Student: The target is a phage tail assembly protein from Neisseriales, or possibly one domain of it: MSQNQKSAGLVEVKLSGGRVARVLPFKGIHIRLARRMQVEAGHDFLFALIAQTTTIDGNGIVPEDLDEMAGSDVVKLQQAVEGN

The starting design is an 80-residue minibinder: MSEAEEILAFMLEIVKDNLVKNEEDHPDKVKSIKESYENGEITEEEKKEQINSAIDMYIRRKKKGKKIIEIIKEALEELQ

Predicted starting complex, target first:
């Protein structure tokens, strides 16, 4: 089985408080946009990448929402995005 | 619309909503600071500092929000 199948299988992440995140595989475009958000708007690169690929309980998020999340939840989202 | 485009569209709507909220919240924040001074809770110097900080935050949030909207709109056009 290839890395593509593993990436496709990382779609749901259980967060604290019973929330459920859905994380899509990112593409090169998401990296480029996260860099733009970092450089042009001062966002954290990783948080910008997470925000572009993640919904929580079916809702979109912005990078600033991650600032207020439990650190353990952010780590789970980071691991899901990085896909290893 | 792809799922990736849908998530970017969600983010775009949130950023737009936050800009509207920033516009609505700013007058109330300034009013609250002025009331604190009138009630004797803060000094005149503290009032000036807090108003300046509120103005700075308002400007920064507005500039940041407008920049992010520009980036997302360009990205959505590229994905078409």
């Amino acid at each position: 089985m290839s890395q593509n199948q593993k990436s496709a299988g990382l779609v749901e992440v259980k967060l604290s408080g019973g929330r459920v995140a859905r994380v899509l595989p990112f593409k090169g475009i998401h990296i480029r946009l996260a860099r733009r958000m970092q450089v042009e708007a001062g966002h954290d690169f990783l948080f910008a990448l997470i925000a572009q690929t993640t919904t929580i309980d079916g809702n979109g998020i912005v990078p600033e929402d991650l600032d207020e999340m439990a650190g353990s939840d952010v780590v789970k989202l980071q691991q899901a995005v990085e896909g290893n | 619309m792809s799922e990736a485009e849908e998530i970017l569209a969600f983010m775009l709507e949130i950023v737009k909503d936050n800009l509207v909220k920033n516009e609505e919240d700013h007058p109330d924040k300034v009013k609250s600071i002025k009331e604190s001074y009138e009630n004797g809770e803060i000094t005149e110097e503290e009032k000036k500092e807090q108003i300046n900080s509120a103005i700075d935050m308002y400007i920064r949030r507005k500039k940041k929000g407008k920049k992010i909207i520009e980036i997302i709109k360009e990205a959505l056009e590229e994905l078409q």

How does it sit on the target?

Tutor: All structures and outcomes here are computed predictions, not measurements. On the binder's first helix, Ile7, Leu8, Phe10, Met11 and Ile14 cover a target patch that includes Gln52, Thr55 and the loop from Gly60 to Val62. On its second, Ile68, Ile71 and Ala75 lie along target Leu33 and Met37, while Lys64, Lys67, Glu74 and Glu78 form salt bridges.

Student: What does I14V do?

Tutor: By the model, this variant is more likely to bind than the start, and it becomes the best design so far. Binder Val14 keeps target Gly60 and Val62 but lets go of Ile61. A shorter side chain may fit this loop more easily, though the contacts alone don't explain the gain.

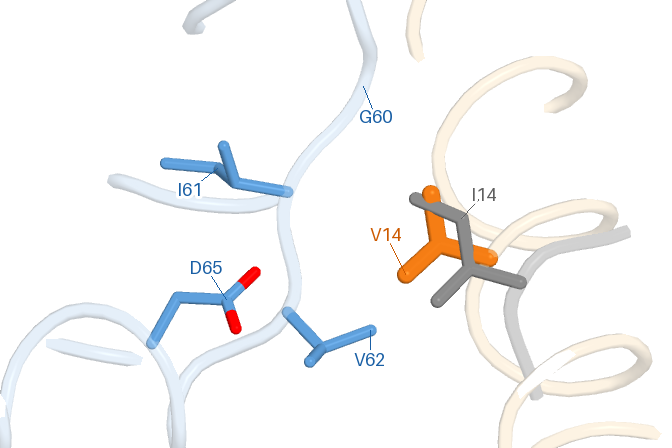
I14V beside target Gly60, Ile61, Val62 and Asp65, with the old side chain gray, the new one orange and target residues blue. In every panel, a dashed line is a polar contact in that particular model; the text counts only contacts that most of the models share.

Student: With Val14 in place, what about L79S?

Tutor: The predicted chance of binding is about the same, so Leu79 stays. The leucine touches target Ile29, while the small, polar serine finds no lasting partner. That contact at the binder's tip appears dispensable.

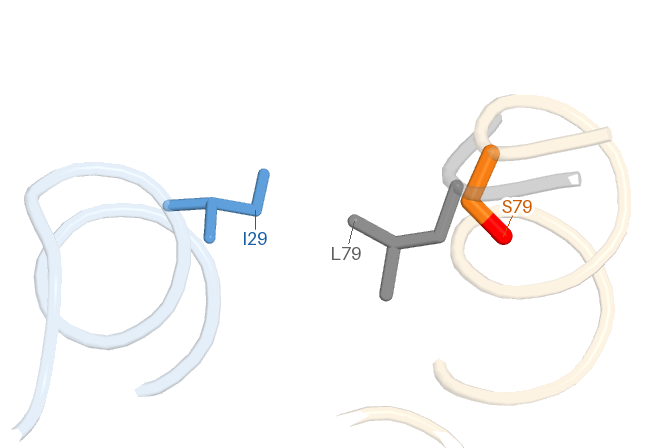
L79S near target Ile29.

Student: And I7Y together with A75M?

Tutor: The model rates this variant far more likely to bind, and both changes carry forward. The binder shifts, and its position 7 leaves target Leu24 and Thr53 to Thr55 for Ile29 and His30. Met75 reaches target Arg32, Leu33 and Arg36, where alanine meets only Leu33, and binder Leu8 moves onto target Ile29 and Leu33. Fuller coverage of this partly hydrophobic helix probably helps, but neither change can take the credit alone.

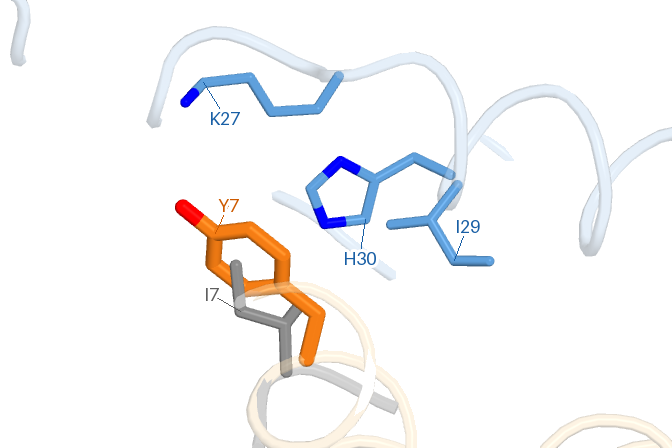
I7Y with target Lys27, Ile29 and His30, the old binder laid onto the new pose.

Student: How do L8W, R61N and I68L fare?

Tutor: This variant is far less likely to bind than the best design so far, by the model. Beforehand, binder Leu8 rests on target Ile29 and Leu33, Arg61 pairs with target Asp65, and Ile68 touches target Met37, Ala41 and His43. Afterwards no reliable arrangement is predicted, so crowding by tryptophan or loss of the charge are only guesses.

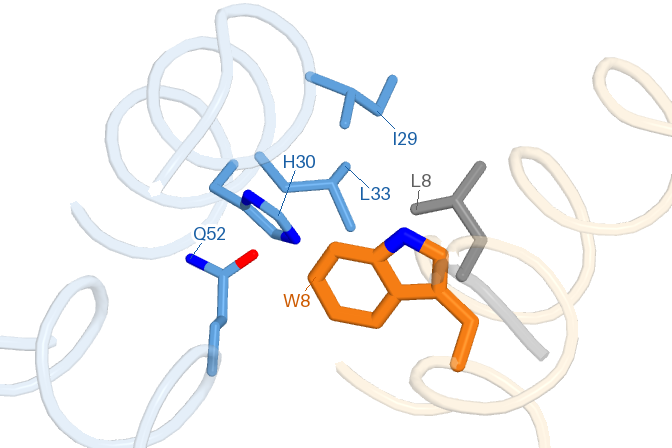
L8W among target Ile29, His30, Leu33 and Gln52.

Student: What about R61K, I68L and I69K?

Tutor: Binding is predicted to be far less likely. Binder Lys61 bridges to target Glu68, but gives up arginine's bridge to Asp65 and hydrogen bond to the Glu64 backbone. Leu68 holds only target Met37, and binder position 69 has no stable contact either way. Keeping a positive charge at 61 is not enough in this combination, though the blame can't be divided.

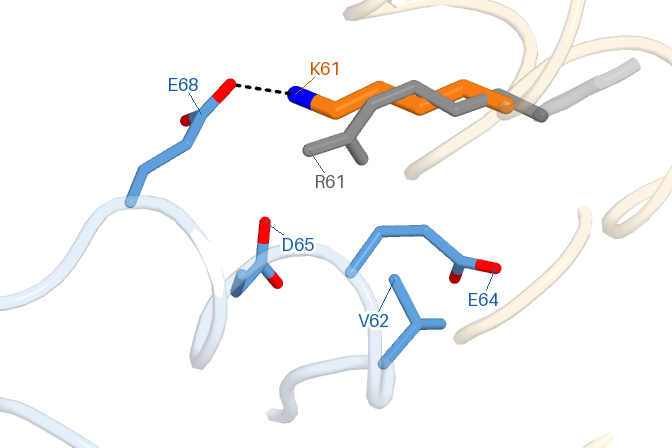
R61K facing target Val62, Glu64, Asp65 and Glu68.

Student: What happens with N18V alone?

Tutor: It leaves the design far less likely to bind, by the model. Binder Asn18 touches target Val62, and valine adds Gly60 and Ile61. Meanwhile binder Leu8 and Met11 come off target Leu33, and Val14 off target Gly60. Perhaps the extra grip on the loop draws the first helix away from more useful packing.

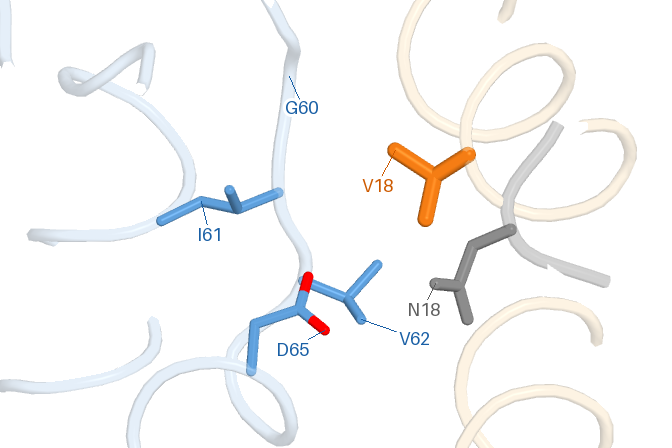
N18V beside target Gly60, Ile61, Val62 and Asp65.

Student: And R60L with R61N?

Tutor: The model finds binding far less likely and cannot place the binder with confidence. Binder Arg60 only grazes target Glu64, whereas Arg61 has both a hydrogen bond and a salt bridge. Short, neutral Asn61 is the likelier culprit, although the pair removes two positive charges beside an acidic patch.

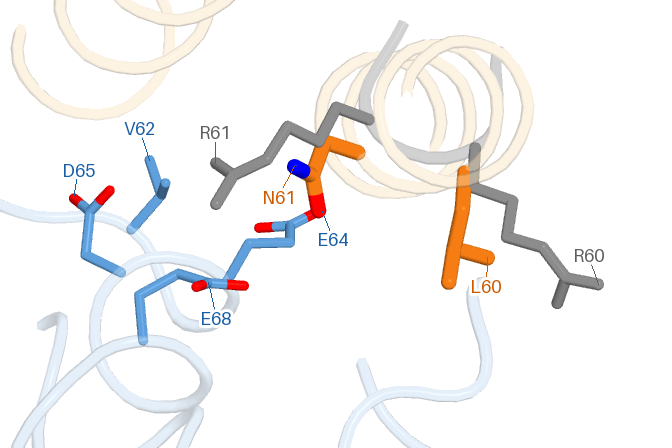
R61N and R60L with target Val62, Glu64, Asp65 and Glu68, the variant laid onto the earlier design's pose.

Student: What does R61W do by itself?

Tutor: This variant is also far less likely to bind, as modelled. Tryptophan still leans on target Glu64, but loses the backbone hydrogen bond and the Asp65 bridge. This isolates binder position 61, and suggests that bulk cannot replace arginine's charged, hydrogen-bonding tip.

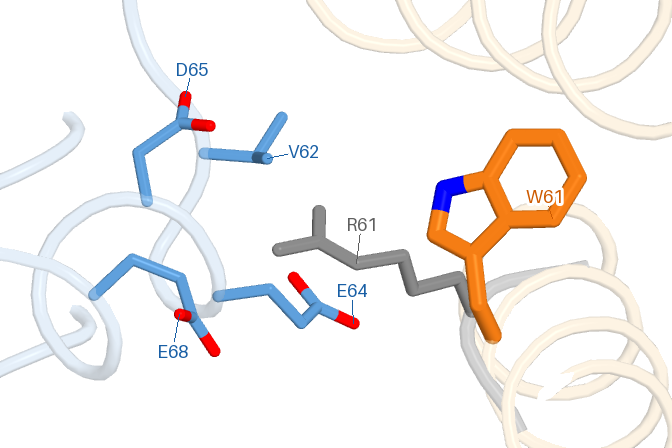
R61W facing target Val62, Glu64, Asp65 and Glu68.

Student: How about M11V with N18T?

Tutor: Together they make binding less likely, by the model. Binder Val11 retains target Leu33 and Gln52, and Thr18 retains target Val62, so their contacts don't explain the drop. Both new residues branch close to the backbone, which helices generally disfavor, and that may contribute.

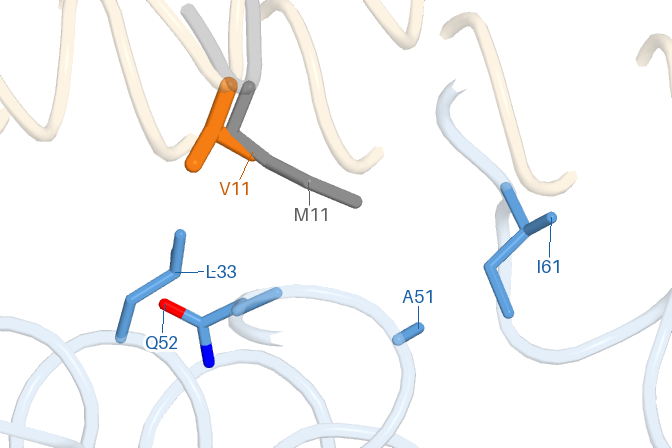
M11V among target Leu33, Ala51, Gln52 and Ile61.

Student: What comes of Y7F, V15I and K64Q?

Tutor: The prediction is a design less likely to bind. Binder Phe7 adds target Leu33 and Gln52 to its contacts, but binder Leu8 and Met11 lose that same leucine. Position 15 still only brushes target Val62. Gln64 stays on target His43 and hydrogen-bonds to the Ala41 backbone, while shedding a charge. Either the rearranged packing or the missing charge could matter.

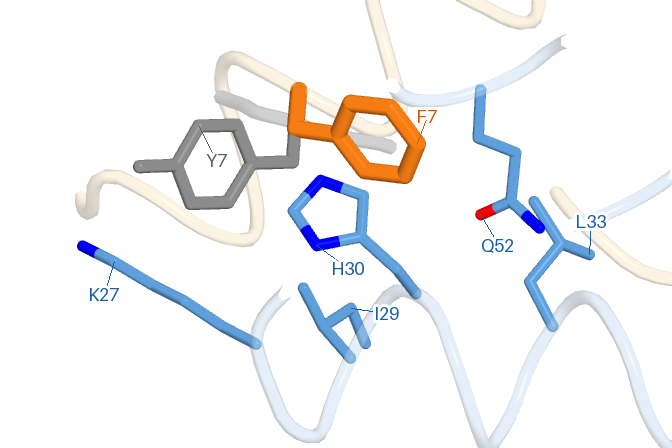
Y7F with target Lys27, Ile29, His30, Leu33 and Gln52.

Student: And K64Q on its own?

Tutor: That variant is far less likely to bind, by the model. Binder Lys64 touches only target His43, while glutamine hydrogen-bonds to His43 and the Ala41 backbone and also touches target Glu64. The added contacts don't account for the result. Possibly lysine's charge is useful between acidic target Glu40 and Glu64, even without a salt bridge.

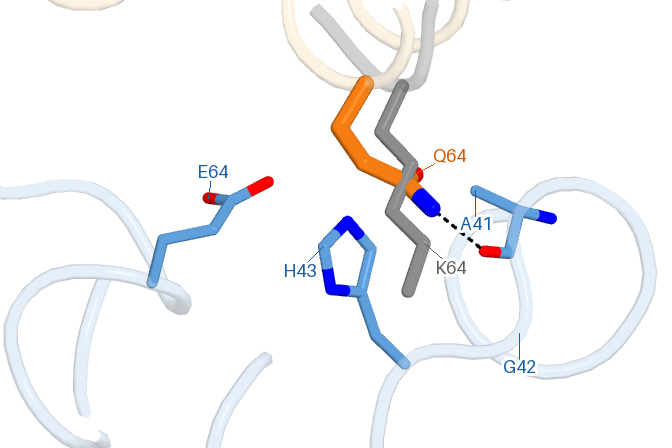
K64Q beside target Ala41, Gly42, His43 and Glu64.

Student: What does M11W do?

Tutor: The modelled likelihood of binding is essentially unchanged, so Met11 stays. Tryptophan keeps target Leu33 and Gln52, adds Met37, Ala51 and Pro63, and hydrogen-bonds to the backbones of Ala51 and Ile61. There is evidently room for a large ring, though why the extra contacts bring no gain is unclear.

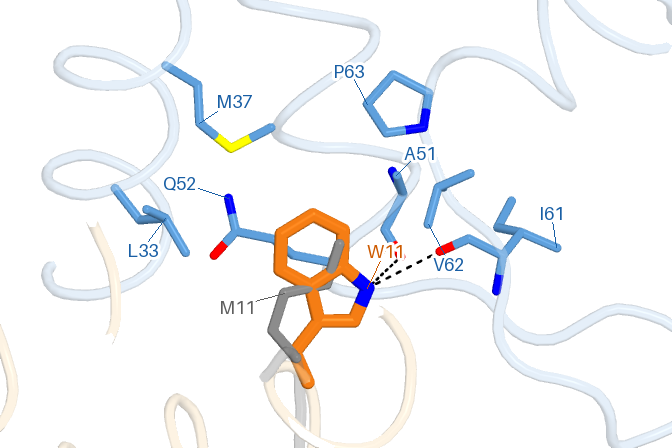
M11W among target Leu33, Met37, Ala51, Gln52, Ile61, Val62 and Pro63.

Student: What about I68L alone?

Tutor: By the model, binding becomes less likely. Binder Ile68 spans target Met37, Ala41 and His43, but leucine reaches only Met37. The two are equal in size, so the branching pattern seems to matter. This may be part of the cost in both earlier variants containing I68L.

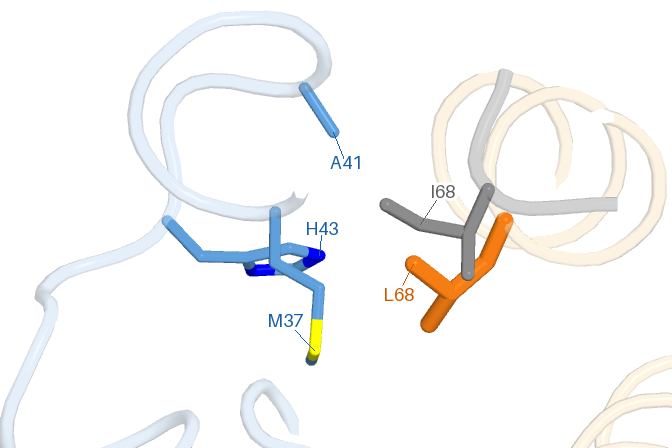
I68L against target Met37, Ala41 and His43.

Student: How do A4E, Y7L and M11Y fare together?

Tutor: This variant is more likely to bind, by the model, and becomes the best design so far. Binder Glu4 keeps target Ile29, and Leu7 keeps target Ile29 and His30. Tyr11 trades target Leu33 for Ala51, retains Gln52 and hydrogen-bonds to the Ile61 backbone. Binder Glu3 also gains target Lys27, and Lys64 bonds to the target's Ala41 backbone. Tyrosine's bond may help, but tryptophan reaches the same backbone without benefit, and none of the three changes is isolated.

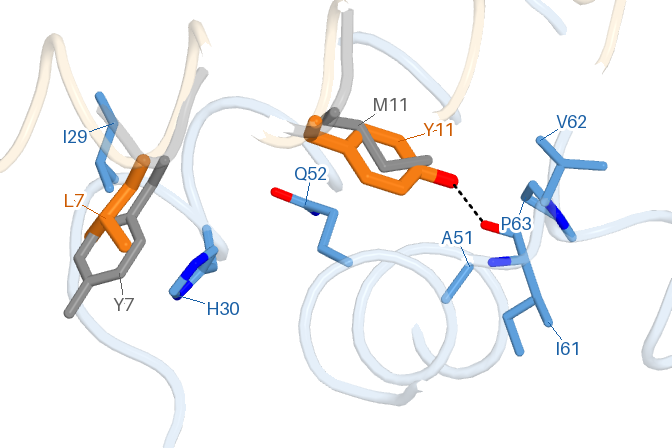
M11Y and Y7L with target Ile29, His30, Ala51, Gln52, Ile61, Val62 and Pro63.

Student: Building on that, what does L7I do?

Tutor: It is about as likely to bind in the prediction, and Leu7 stays. Both side chains rest on target Ile29 and His30, so this spot appears less particular about branching than binder position 68.

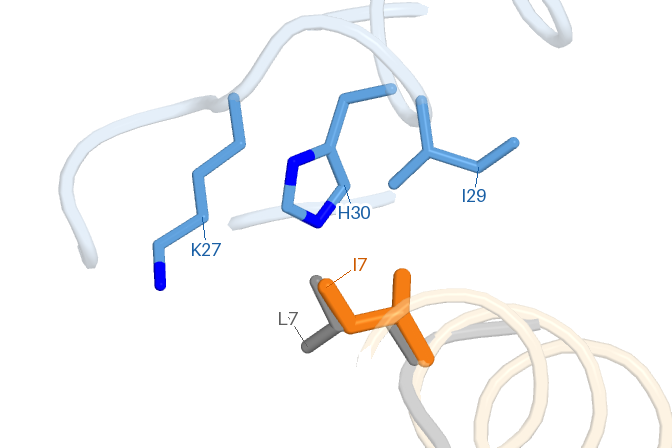
L7I beside target Lys27, Ile29 and His30.

Student: And L8T with I72N?

Tutor: The model judges this variant less likely to bind. Binder Thr8 keeps target Leu33 but loses Ile29, and Asn72 only skims target Leu33, where isoleucine sits against it. More polar side chains probably cover this hydrophobic patch less well, though their separate costs are unknown.

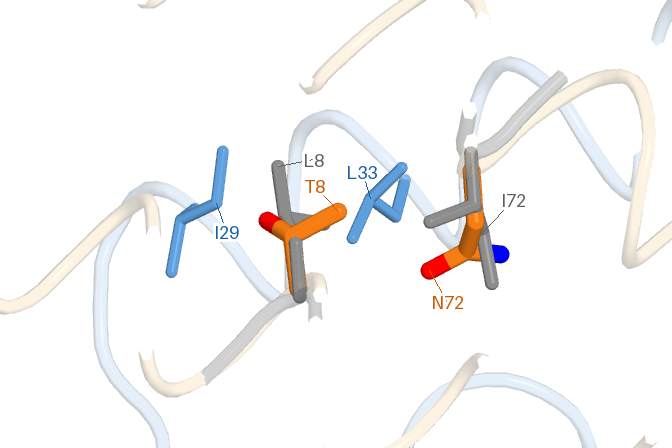
L8T and I72N near target Ile29 and Leu33.

Student: What happens with E4R?

Tutor: The computed chance of binding holds level, so Glu4 remains. Either residue touches target Ile29, and arginine brings a like charge near target Arg32 without evident cost. Charge seems to matter little at this binder position.

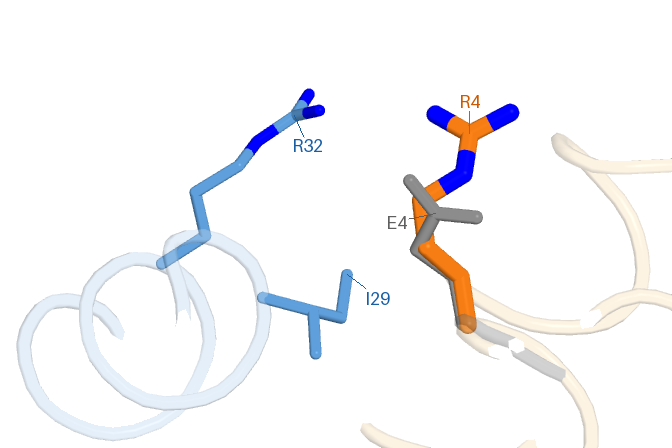
E4R near target Ile29 and Arg32.

Student: What about I71Y, M75K and E78W?

Tutor: They make binding far less likely, by the model. Binder Tyr71 keeps target Arg36 but swaps Glu40 for Leu33. Lys75 loses methionine's hold on target Arg32, Leu33 and Arg36, and Trp78 lacks even glutamate's faint touch on Arg36. The bridge from binder Lys67 to target Glu40 also goes. Repulsion between Lys75 and the target arginines is plausible, but the other changes may share the blame.

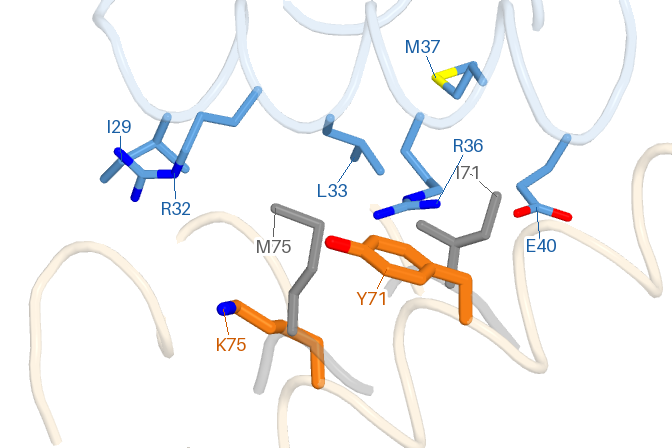
I71Y and M75K with target Ile29, Arg32, Leu33, Arg36, Met37 and Glu40.

Student: Which design is best overall?

Tutor: The one carrying A4E, I7L, M11Y, I14V and A75M relative to the start: MSEEEELLAFYLEVVKDNLVKNEEDHPDKVKSIKESYENGEITEEEKKEQINSAIDMYIRRKKKGKKIIEIIKEMLEELQ

By the model, it is far more likely to bind than the starting design, and its interface is predicted with confidence.

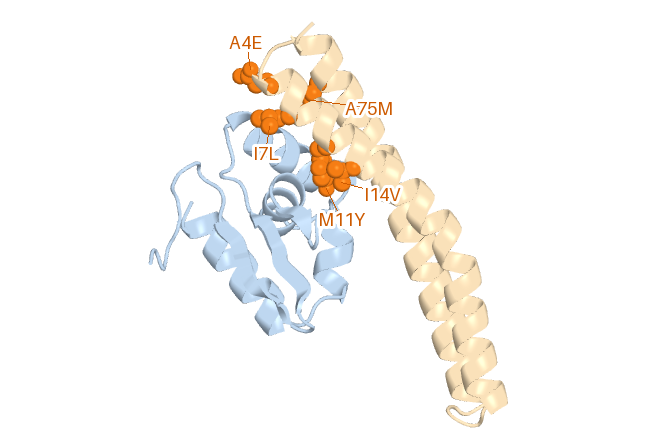
The whole final complex, with the target pale blue, the binder pale orange and side chains that differ from the start as orange spheres.

Student: So what does this target want from a binder?

Tutor: The predictions favor hydrophobic cover over target Ile29, Leu33 and Met37, supplied by binder Leu8, Ile68, Ile72, Met75 and leucine or isoleucine at 7. Along the target's Gly60 to Val62 loop, they favor binder Tyr11, a compact Val14 and a polar Asn18. Near the target's acidic residues they favor positive side chains, most clearly binder Arg61 and Lys64. Binder Lys67 and Ile71 complete the contact with target Glu40, while binder positions 4 and 79 look tolerant.

They disfavor replacing binder Arg61, glutamine at 64, valine at 18 and leucine at 68. Less certainly, since these come in combinations, they disfavor polar residues at 8 and 72 and lysine at 75. Added contacts alone are a poor guide here, as shape and charge seem to count for more.